The target is a DUF721 domain-containing protein from Comamonadaceae.

Target sequence: MTRRQPSVTLLQASQNNVSLAKLMALNRASKARLDAIFPLIPDMLRPNVIAGPLDDGVWCLLLSNTTTAAKLRQLVPAFEAHLRVKGLDVRSIRLKISGSSRPGR

Starting binder sequence: SLRERIRALRELFRRRGGRNREEIRFRLDELEEAIDYFLIIAKEMSPALRRRYERVIEQELDELEREILQ

Folding the sequences together gives this model.
């Protein structure tokens, strides 16, 4: 590892593993994907969707309830196509219900 | 717990004067963001990935604590 201001790629190669910077980059990559598909999500469902883990191309969305899951499931092919156009490809999208109440209460 | 540790670290930081306060404040903010998000999503991670994230977070907590205590 060098001490100059290296790119994320240099730090990743030097660590050969996960660092806080790499965790934050993975978190940002997941959130960027949600941002990209956000316009495709009906307004009333948007508060019920949280970006989840992105691991080995499998991208998880965390959803507040089964109604949101049922509605978004129909849109998954459109999400995947849109992400592909944006260069933010995923291998698949998993929809998971978090089971928690609304955040921020 | 990770939330207890980050809260304790912020209190320690608030009480200690010192150098590099802007940089340390930024790192505390990043780490807390990482912890908060991790706790929301960890259930959906594989056990191996979850443990890896935990180790990185714990290491950063330890490093930041040492810097604050200097």
């Amino acid at each position: 590892m060098t001490r100059r201001q290296p790119s994320v790629t240099l730090l990743q190669a030097s660590q050969n593993n996960v660092s806080l910077a790499k965790l934050m980059a993975l978190n940002r990559a997941s959130k960027a994907r949600l941002d990209a598909i956000f316009p495709l999500i009906p307004d009333m469902l948007r508060p019920n969707v949280i970006a989840g883990p992105l691991d080995d191309g499998v991208w998880c969305l965390l959803l507040s309830n089964t109604t949101t899951a049922a509605k978004l499931r129909q849109l998954v092919p459109a999400f995947e196509a849109h992400l592909r156009v944006k260069g933010l490809d995923v291998r698949s999208i998993r929809l998971k219900i978090s089971g928690s109440s609304r955040p921020g209460r | 717990s990770l939330r207890e540790r980050i809260r304790a670290l912020r209190e320690l930081f608030r009480r200690r004067g010192g150098r590099n306060r802007e940089e340390i404040r930024f790192r505390l903010d990043e780490l807390e963001e990482a912890i908060d998000y991790f706790l929301i999503i960890a259930k959906e991670m594989s056990p191996a990935l979850r443990r890896r994230y935990e180790r990185v977070i714990e290491q950063e907590l330890d490093e930041l604590e040492r810097e604050i205590l200097q």

All structures here are predictions, and every effect on binding is computed from them rather than measured.

## Variant 1

The binder mutations A34→K, Y37→E, L49→V and I57→A together rank far worse than the starting design, which remains the incumbent. No reliable complex is predicted. Originally, Y37 on the binder's second helix lies against target N27 and K31 and hydrogen-bonds to the backbone of target A51 and G52. Binder L49 meets target D55, while A34 and I57 only graze the target. Losing the ring is a plausible cause, but no single mutation is isolated.

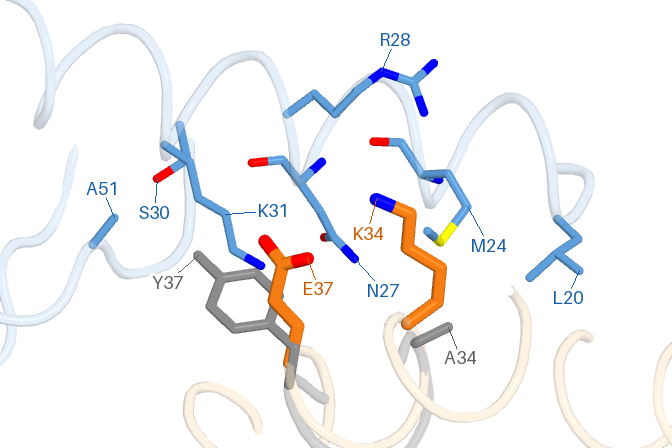
Y37→E and A34→K, laid onto the earlier pose near target M24, N27, K31 and A51, with old side chains gray, new ones orange and target residues blue. Each close-up shows one of several predicted models, with close polar atoms joined by dashes; the discussion ignores those that don't recur across predictions.

## Variant 2

With E33→K, E44→D, R52→H and E60→Q, the modelled interaction gets far weaker, and the binder has no dependable placement. In the incumbent, E33 forms a salt bridge with target K31, E44 rests on target P53, C60 and K96, and E60 on target L20; R52 has no lasting contact. A lysine facing K31 could turn attraction into repulsion, though the other mutations may contribute.

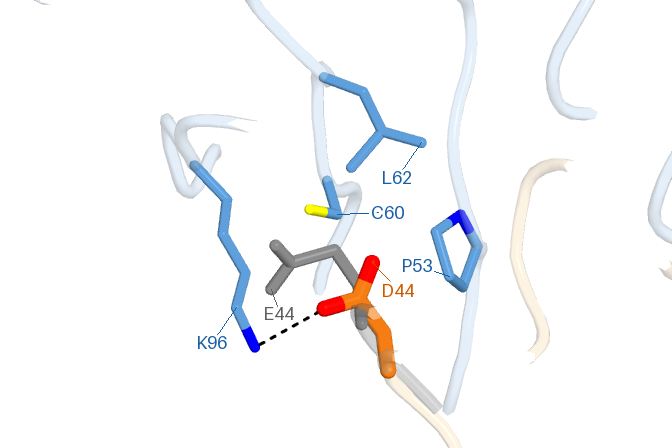
E44→D beside target P53, C60, L62 and K96.

## Variant 3

A34→S, I40→M, R52→K and V56→A produce a variant that ranks worse. The binder moves, bringing M40 against target I50 and K52 against target S19, while S34 remains marginal. Binder A56 loses valine's contact with target L23 but gains a backbone hydrogen bond to target N17. Two new salt bridges appear, yet binder Y37 leaves target K31 and binder E44 leaves target P53 and C60. Added contacts alone thus need not improve a design.

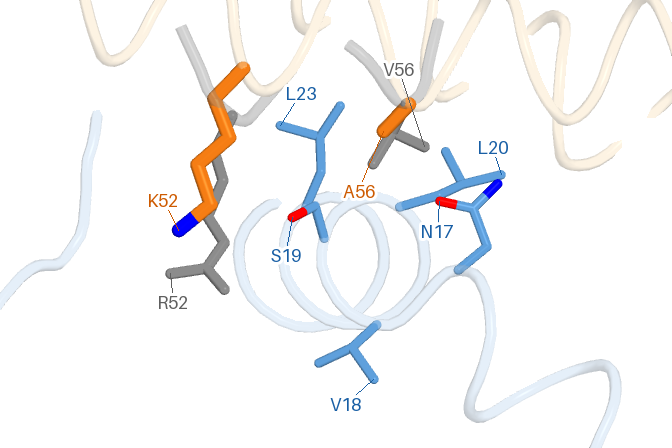
V56→A and R52→K near target N17, S19, L20 and L23.

## Variant 4

Y37→D alone ranks far worse. The prediction no longer settles on a complex. Aspartate is short and charged, and probably cannot replace the broad surface that the ring presents to target N27 and K31.

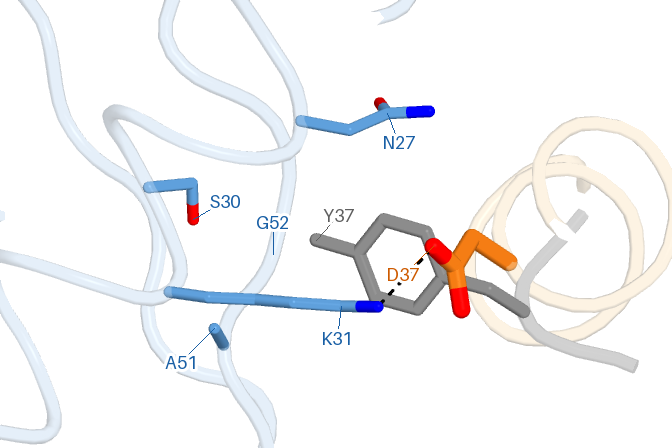
Y37→D near target N27, K31, A51 and G52.

## Variant 5

Combining Y37→Q, M45→V, Y53→D and V56→F makes the modelled interaction far weaker. The binding arrangement becomes uncertain. Besides replacing the ring at 37, the set alters binder M45, which touches target P53, and two residues of the third helix, Y53 and V56, which cover target L23. A charge beside that leucine or crowding at 56 could each do harm, but their effects cannot be separated.

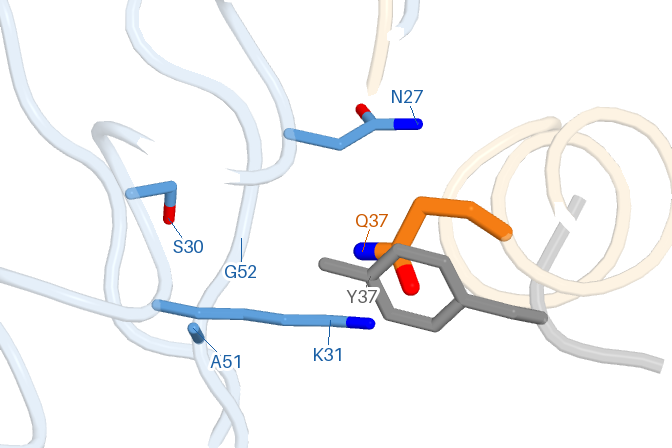
Y37→Q near target N27, K31, A51 and G52.

## Variant 6

E60→M, in the binder's third helix, ranks far worse. Methionine lies against target L20 just as glutamate does, so the contacts do not explain the drop. A hydrophobic neighbour on the target is evidently no guarantee that a more hydrophobic side chain will help.

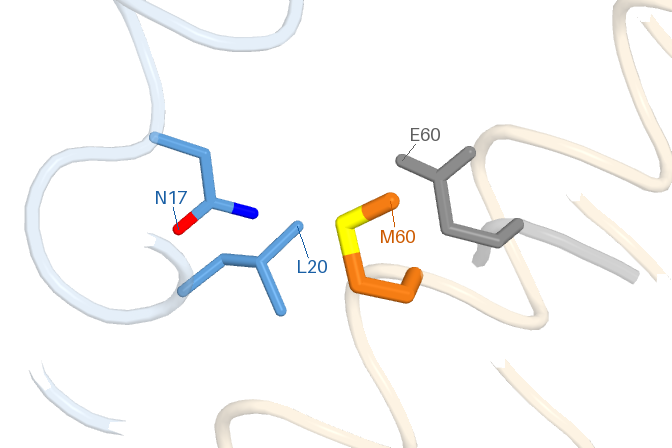
E60→M beside target N17 and L20.

## Variant 7

Y37→F, I40→T, Y53→F and Q59→D together rank better, and this variant becomes the incumbent. In a shifted pose, F37 gives up tyrosine's backbone hydrogen bonds and lies against target L23, L26, N27 and S30. Binder F53 keeps target L23 and adds V18, whereas T40 only brushes the target and D59 makes no steady contact.

Elsewhere, binder A34 settles on target M24, E44 forms a salt bridge with target K96, and R52 hydrogen-bonds to the backbone of target Q15. Binder M45 and L49 lose their contacts. Two rings without hydroxyls may suit the leucine-rich surface, but the gain belongs to the set as a whole.

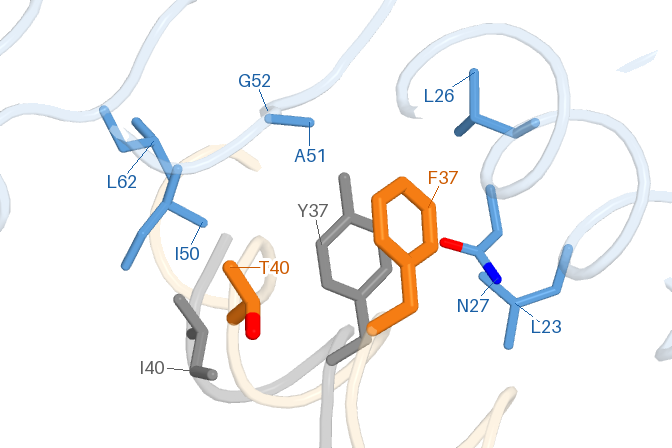
Y37→F and I40→T near target L23, L26, N27, I50 and L62.

## Variant 8

After F37→G, the modelled interaction is far weaker than the new incumbent's. No convincing pose remains. Glycine removes the whole side chain that covers target L23, L26, N27 and S30, and it may also destabilize the binder's helix.

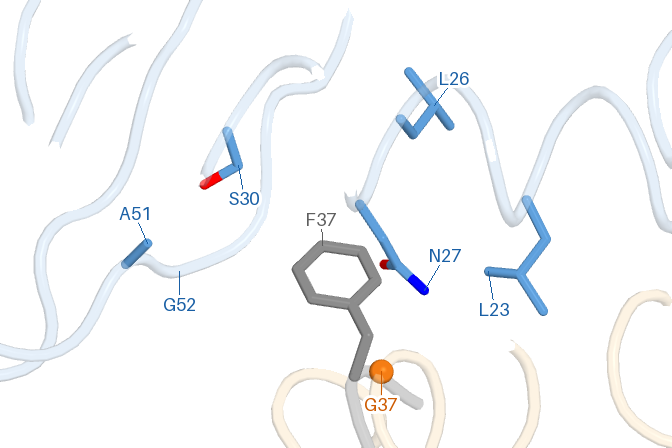
F37→G near target L23, L26, N27 and S30.

## Variant 9

The binder mutation L31→F ranks worse. Both side chains meet target L20, and the variant even adds contacts, from binder E30, F38 and L49 to target M24, L23 and L11, respectively. The bulkier ring may fit less comfortably, though the contacts show no clear cause.

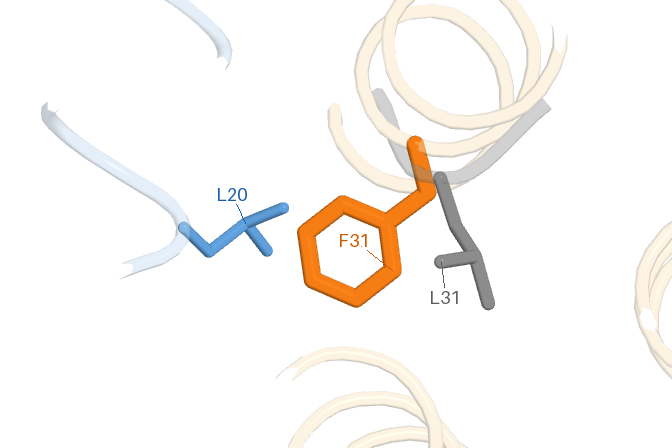
L31→F beside target L20.

## Variant 10

F37→Q leaves the modelled interaction far weaker. Again the binder cannot be placed with confidence. Glutamine is uncharged and longer than aspartate, so neither charge nor shortness alone accounts for the losses at this position. The site around target L23 and L26 appears to need a large, mostly nonpolar side chain.

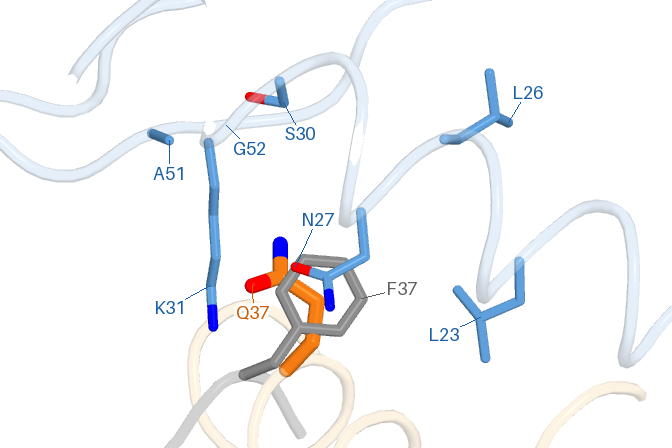
F37→Q near target L23, L26, N27 and S30.

## Variant 11

Restoring tyrosine with F37→Y ranks worse. The ring keeps target L23, L26 and N27 and hydrogen-bonds to the backbone of target G52, but loses target S30. Binder R52 also loses its bond to target Q15, while binder E30 gains a salt bridge with target R28. The hydroxyl's bond may not repay the cost of removing it from water, although the ring preserves a defined complex.

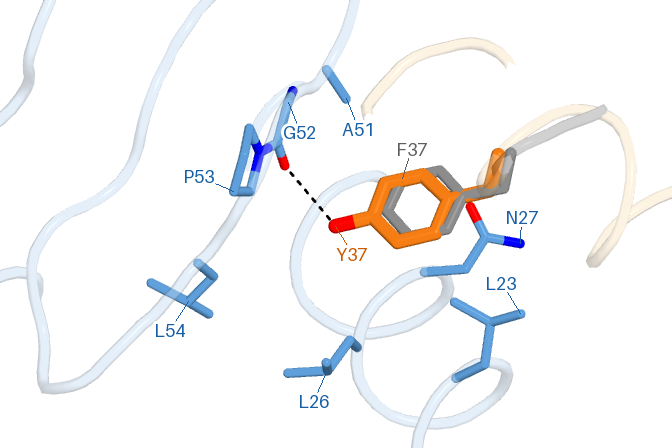
F37→Y near target L23, L26, N27 and G52.

## Variant 12

The set A34→T, F37→Y, V56→A and I57→V ranks far worse. Binder T34 and Y37 retain their predecessors' contacts, and Y37 adds its bond to target G52. As the pose changes, however, V57 only skims target L23, A56 loses target V18, and binder L31 leaves target L20. Binder R52 detaches from target Q15 and V18. Looser packing on the target's leucines may explain why the drop exceeds that of F37→Y alone.

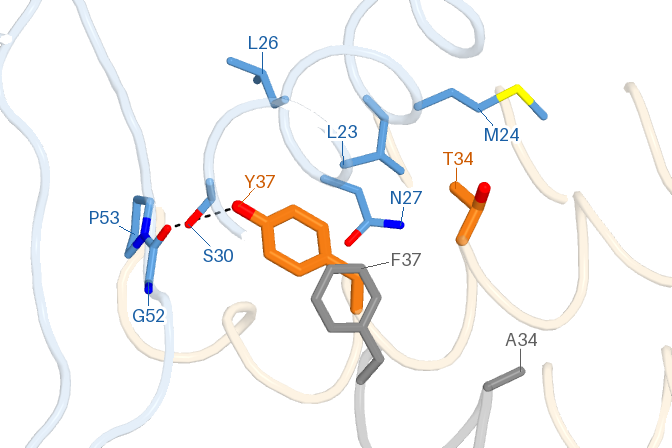
F37→Y and A34→T near target L23, M24, L26, N27 and G52.

## Variant 13

With E44→L, the modelled interaction gets stronger, and the mutation is carried forward. Glutamate had touched target P53, L62 and K96 and formed a salt bridge with K96. Leucine keeps P53 and K96 without that charge pairing, and binder F37 now reaches target G52, while binder R52 releases target Q15. The proline ring and the hydrocarbon stem of the lysine probably suit a nonpolar partner well enough to outweigh the lost salt bridge.

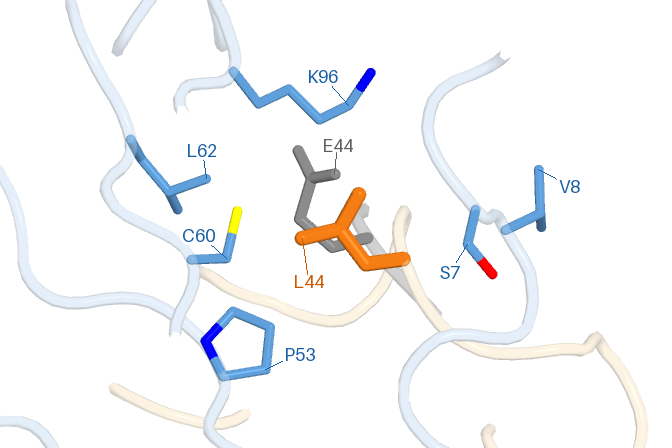
E44→L beside target P53, C60, L62 and K96.

## Variant 14

V56→G ranks better and joins the incumbent. Valine had rested on target V18, S19 and L20; glycine instead makes a backbone hydrogen bond to target N17. The binder repositions, with F53 trading target V18 for S19 and K22, and L44 gaining target L62.

Removing the side chain probably lets the third helix approach more closely, despite glycine's usual cost in helices. Alanine made the same bond in variant 3, but both variants containing A56 ranked lower and carried other mutations, so its own effect is unknown.

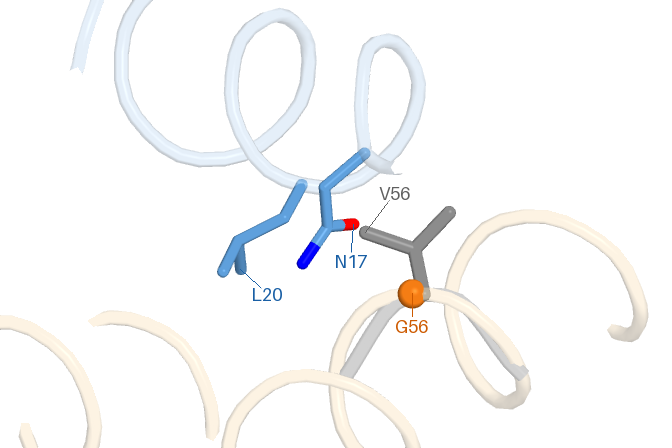
V56→G near target N17 and L20, with the old binder laid onto the new pose.

## Variant 15

The modelled interaction gets weaker with F53→V. Valine still touches target S19 and L23 but no longer reaches K22. The pose moves, and binder L31, F37 and F38 lose target L20, S30 and L23, respectively. The ring at 53 therefore seems to help hold the neighbouring helix in position as well as making its own contacts.

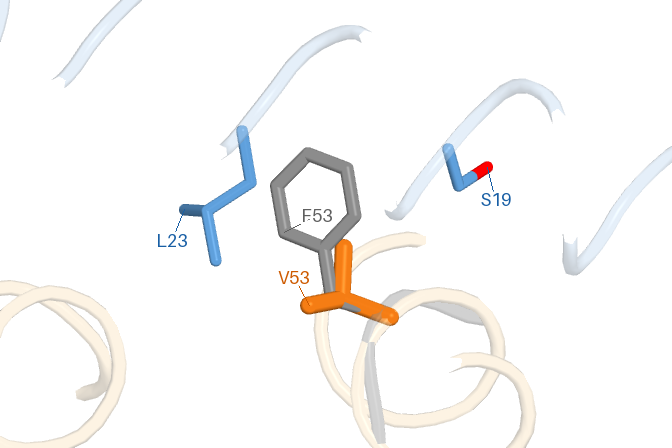
F53→V near target S19 and L23, with the old binder laid onto the new pose.

## Variant 16

L39→V leaves the ranking essentially unchanged, and the incumbent stays. Neither side chain at this second-helix position has a persistent contact with the target, which fits the lack of effect.

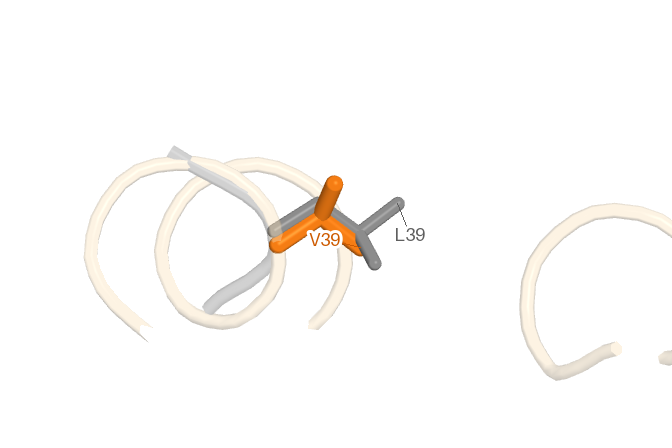
L39→V, with no target residue close enough to be drawn.

## Variant 17

E23→Q, F38→Y, D59→Q and E63→N together rank about level with the incumbent and are not kept. Binder positions 23 and 63 stay clear of the target, position 59 only grazes it around N17, and Y38 preserves the contact with target L23. Removing three negative charges from the periphery has no evident net effect in this combination.

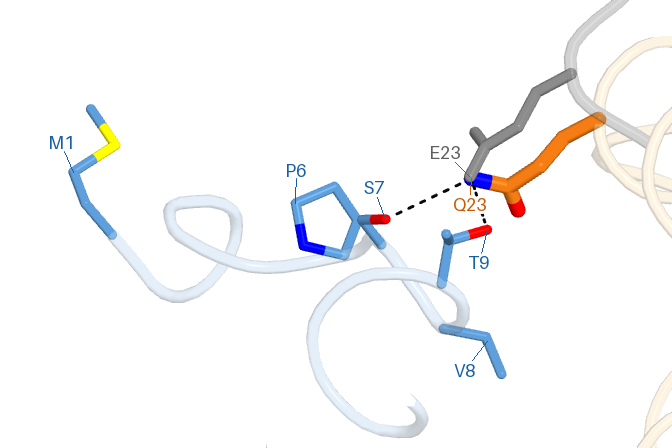
E23→Q near target M1, P6, S7, V8 and T9.

## Variant 18

E30→L makes little difference to the modelled interaction and is not adopted. Both side chains have only glancing contact with target M24. Unlike position 44, where the same substitution helped, this site probably offers leucine too little surface to cover.

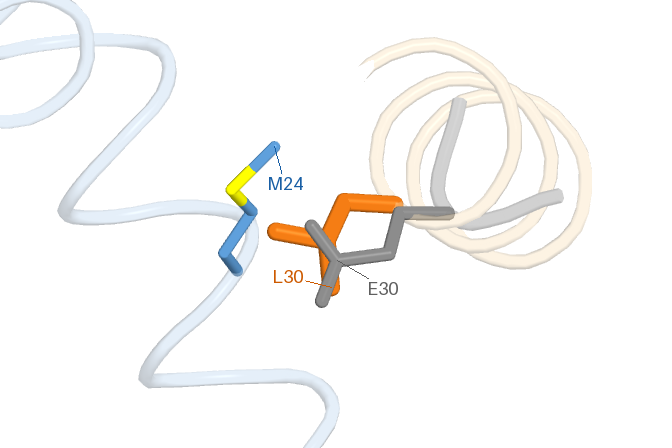
E30→L beside target M24.

## Variant 19

F37→Y, now in the presence of L44 and G56, ranks about the same, so phenylalanine stays. The pose adjusts, and tyrosine retains target L23, L26, N27, S30 and G52 while adding a hydrogen bond to the G52 backbone. The same mutation ranked worse in variant 11, suggesting that tolerance of the hydroxyl depends on the surrounding interface. In neither case does the extra bond bring a gain.

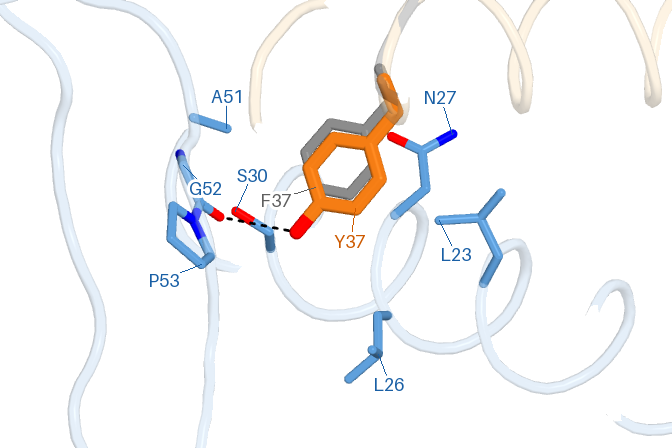
F37→Y near target L23, L26, N27, S30 and G52.

## What the predictions favor

The best design is variant 14, which carries Y37→F, I40→T, E44→L, Y53→F, V56→G and Q59→D. It ranks far better than the start, and its interface is predicted with confidence.

Final binder sequence: SLRERIRALRELFRRRGGRNREEIRFRLDELEEAIDFFLTIAKLMSPALRRRFERGIEDELDELEREILQ

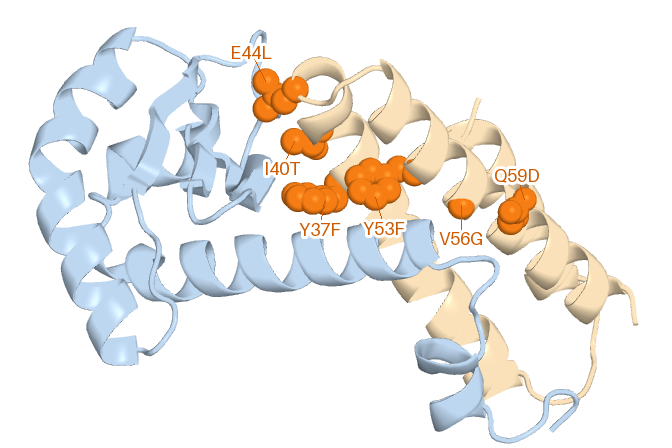
The final complex, with the target pale blue, the binder pale orange and side chains that differ from the start as orange spheres.

The predictions favor a largely nonpolar binder face over target L20, L23, M24 and L26, extending to G52 and P53. Binder position 37 needs an aromatic ring, with phenylalanine matching or beating tyrosine. Position 53 favors phenylalanine over valine against target S19, K22 and L23, and position 44 favors leucine over glutamate against target P53, L62 and K96. At 56, glycine is preferred to valine and allows a backbone bond to target N17.

Around these, binder L31 and E60 cover target L20, F38 and I57 meet target L23, A34 meets target M24, I41 rests on target G52 and P53, and E33 hydrogen-bonds to target N27. The modelled interaction tolerates the mutations tried at peripheral binder positions 23, 30, 39, 59 and 63. The changes to avoid are glycine, aspartate or glutamine at 37, valine at 53, phenylalanine at 31 and methionine at 60.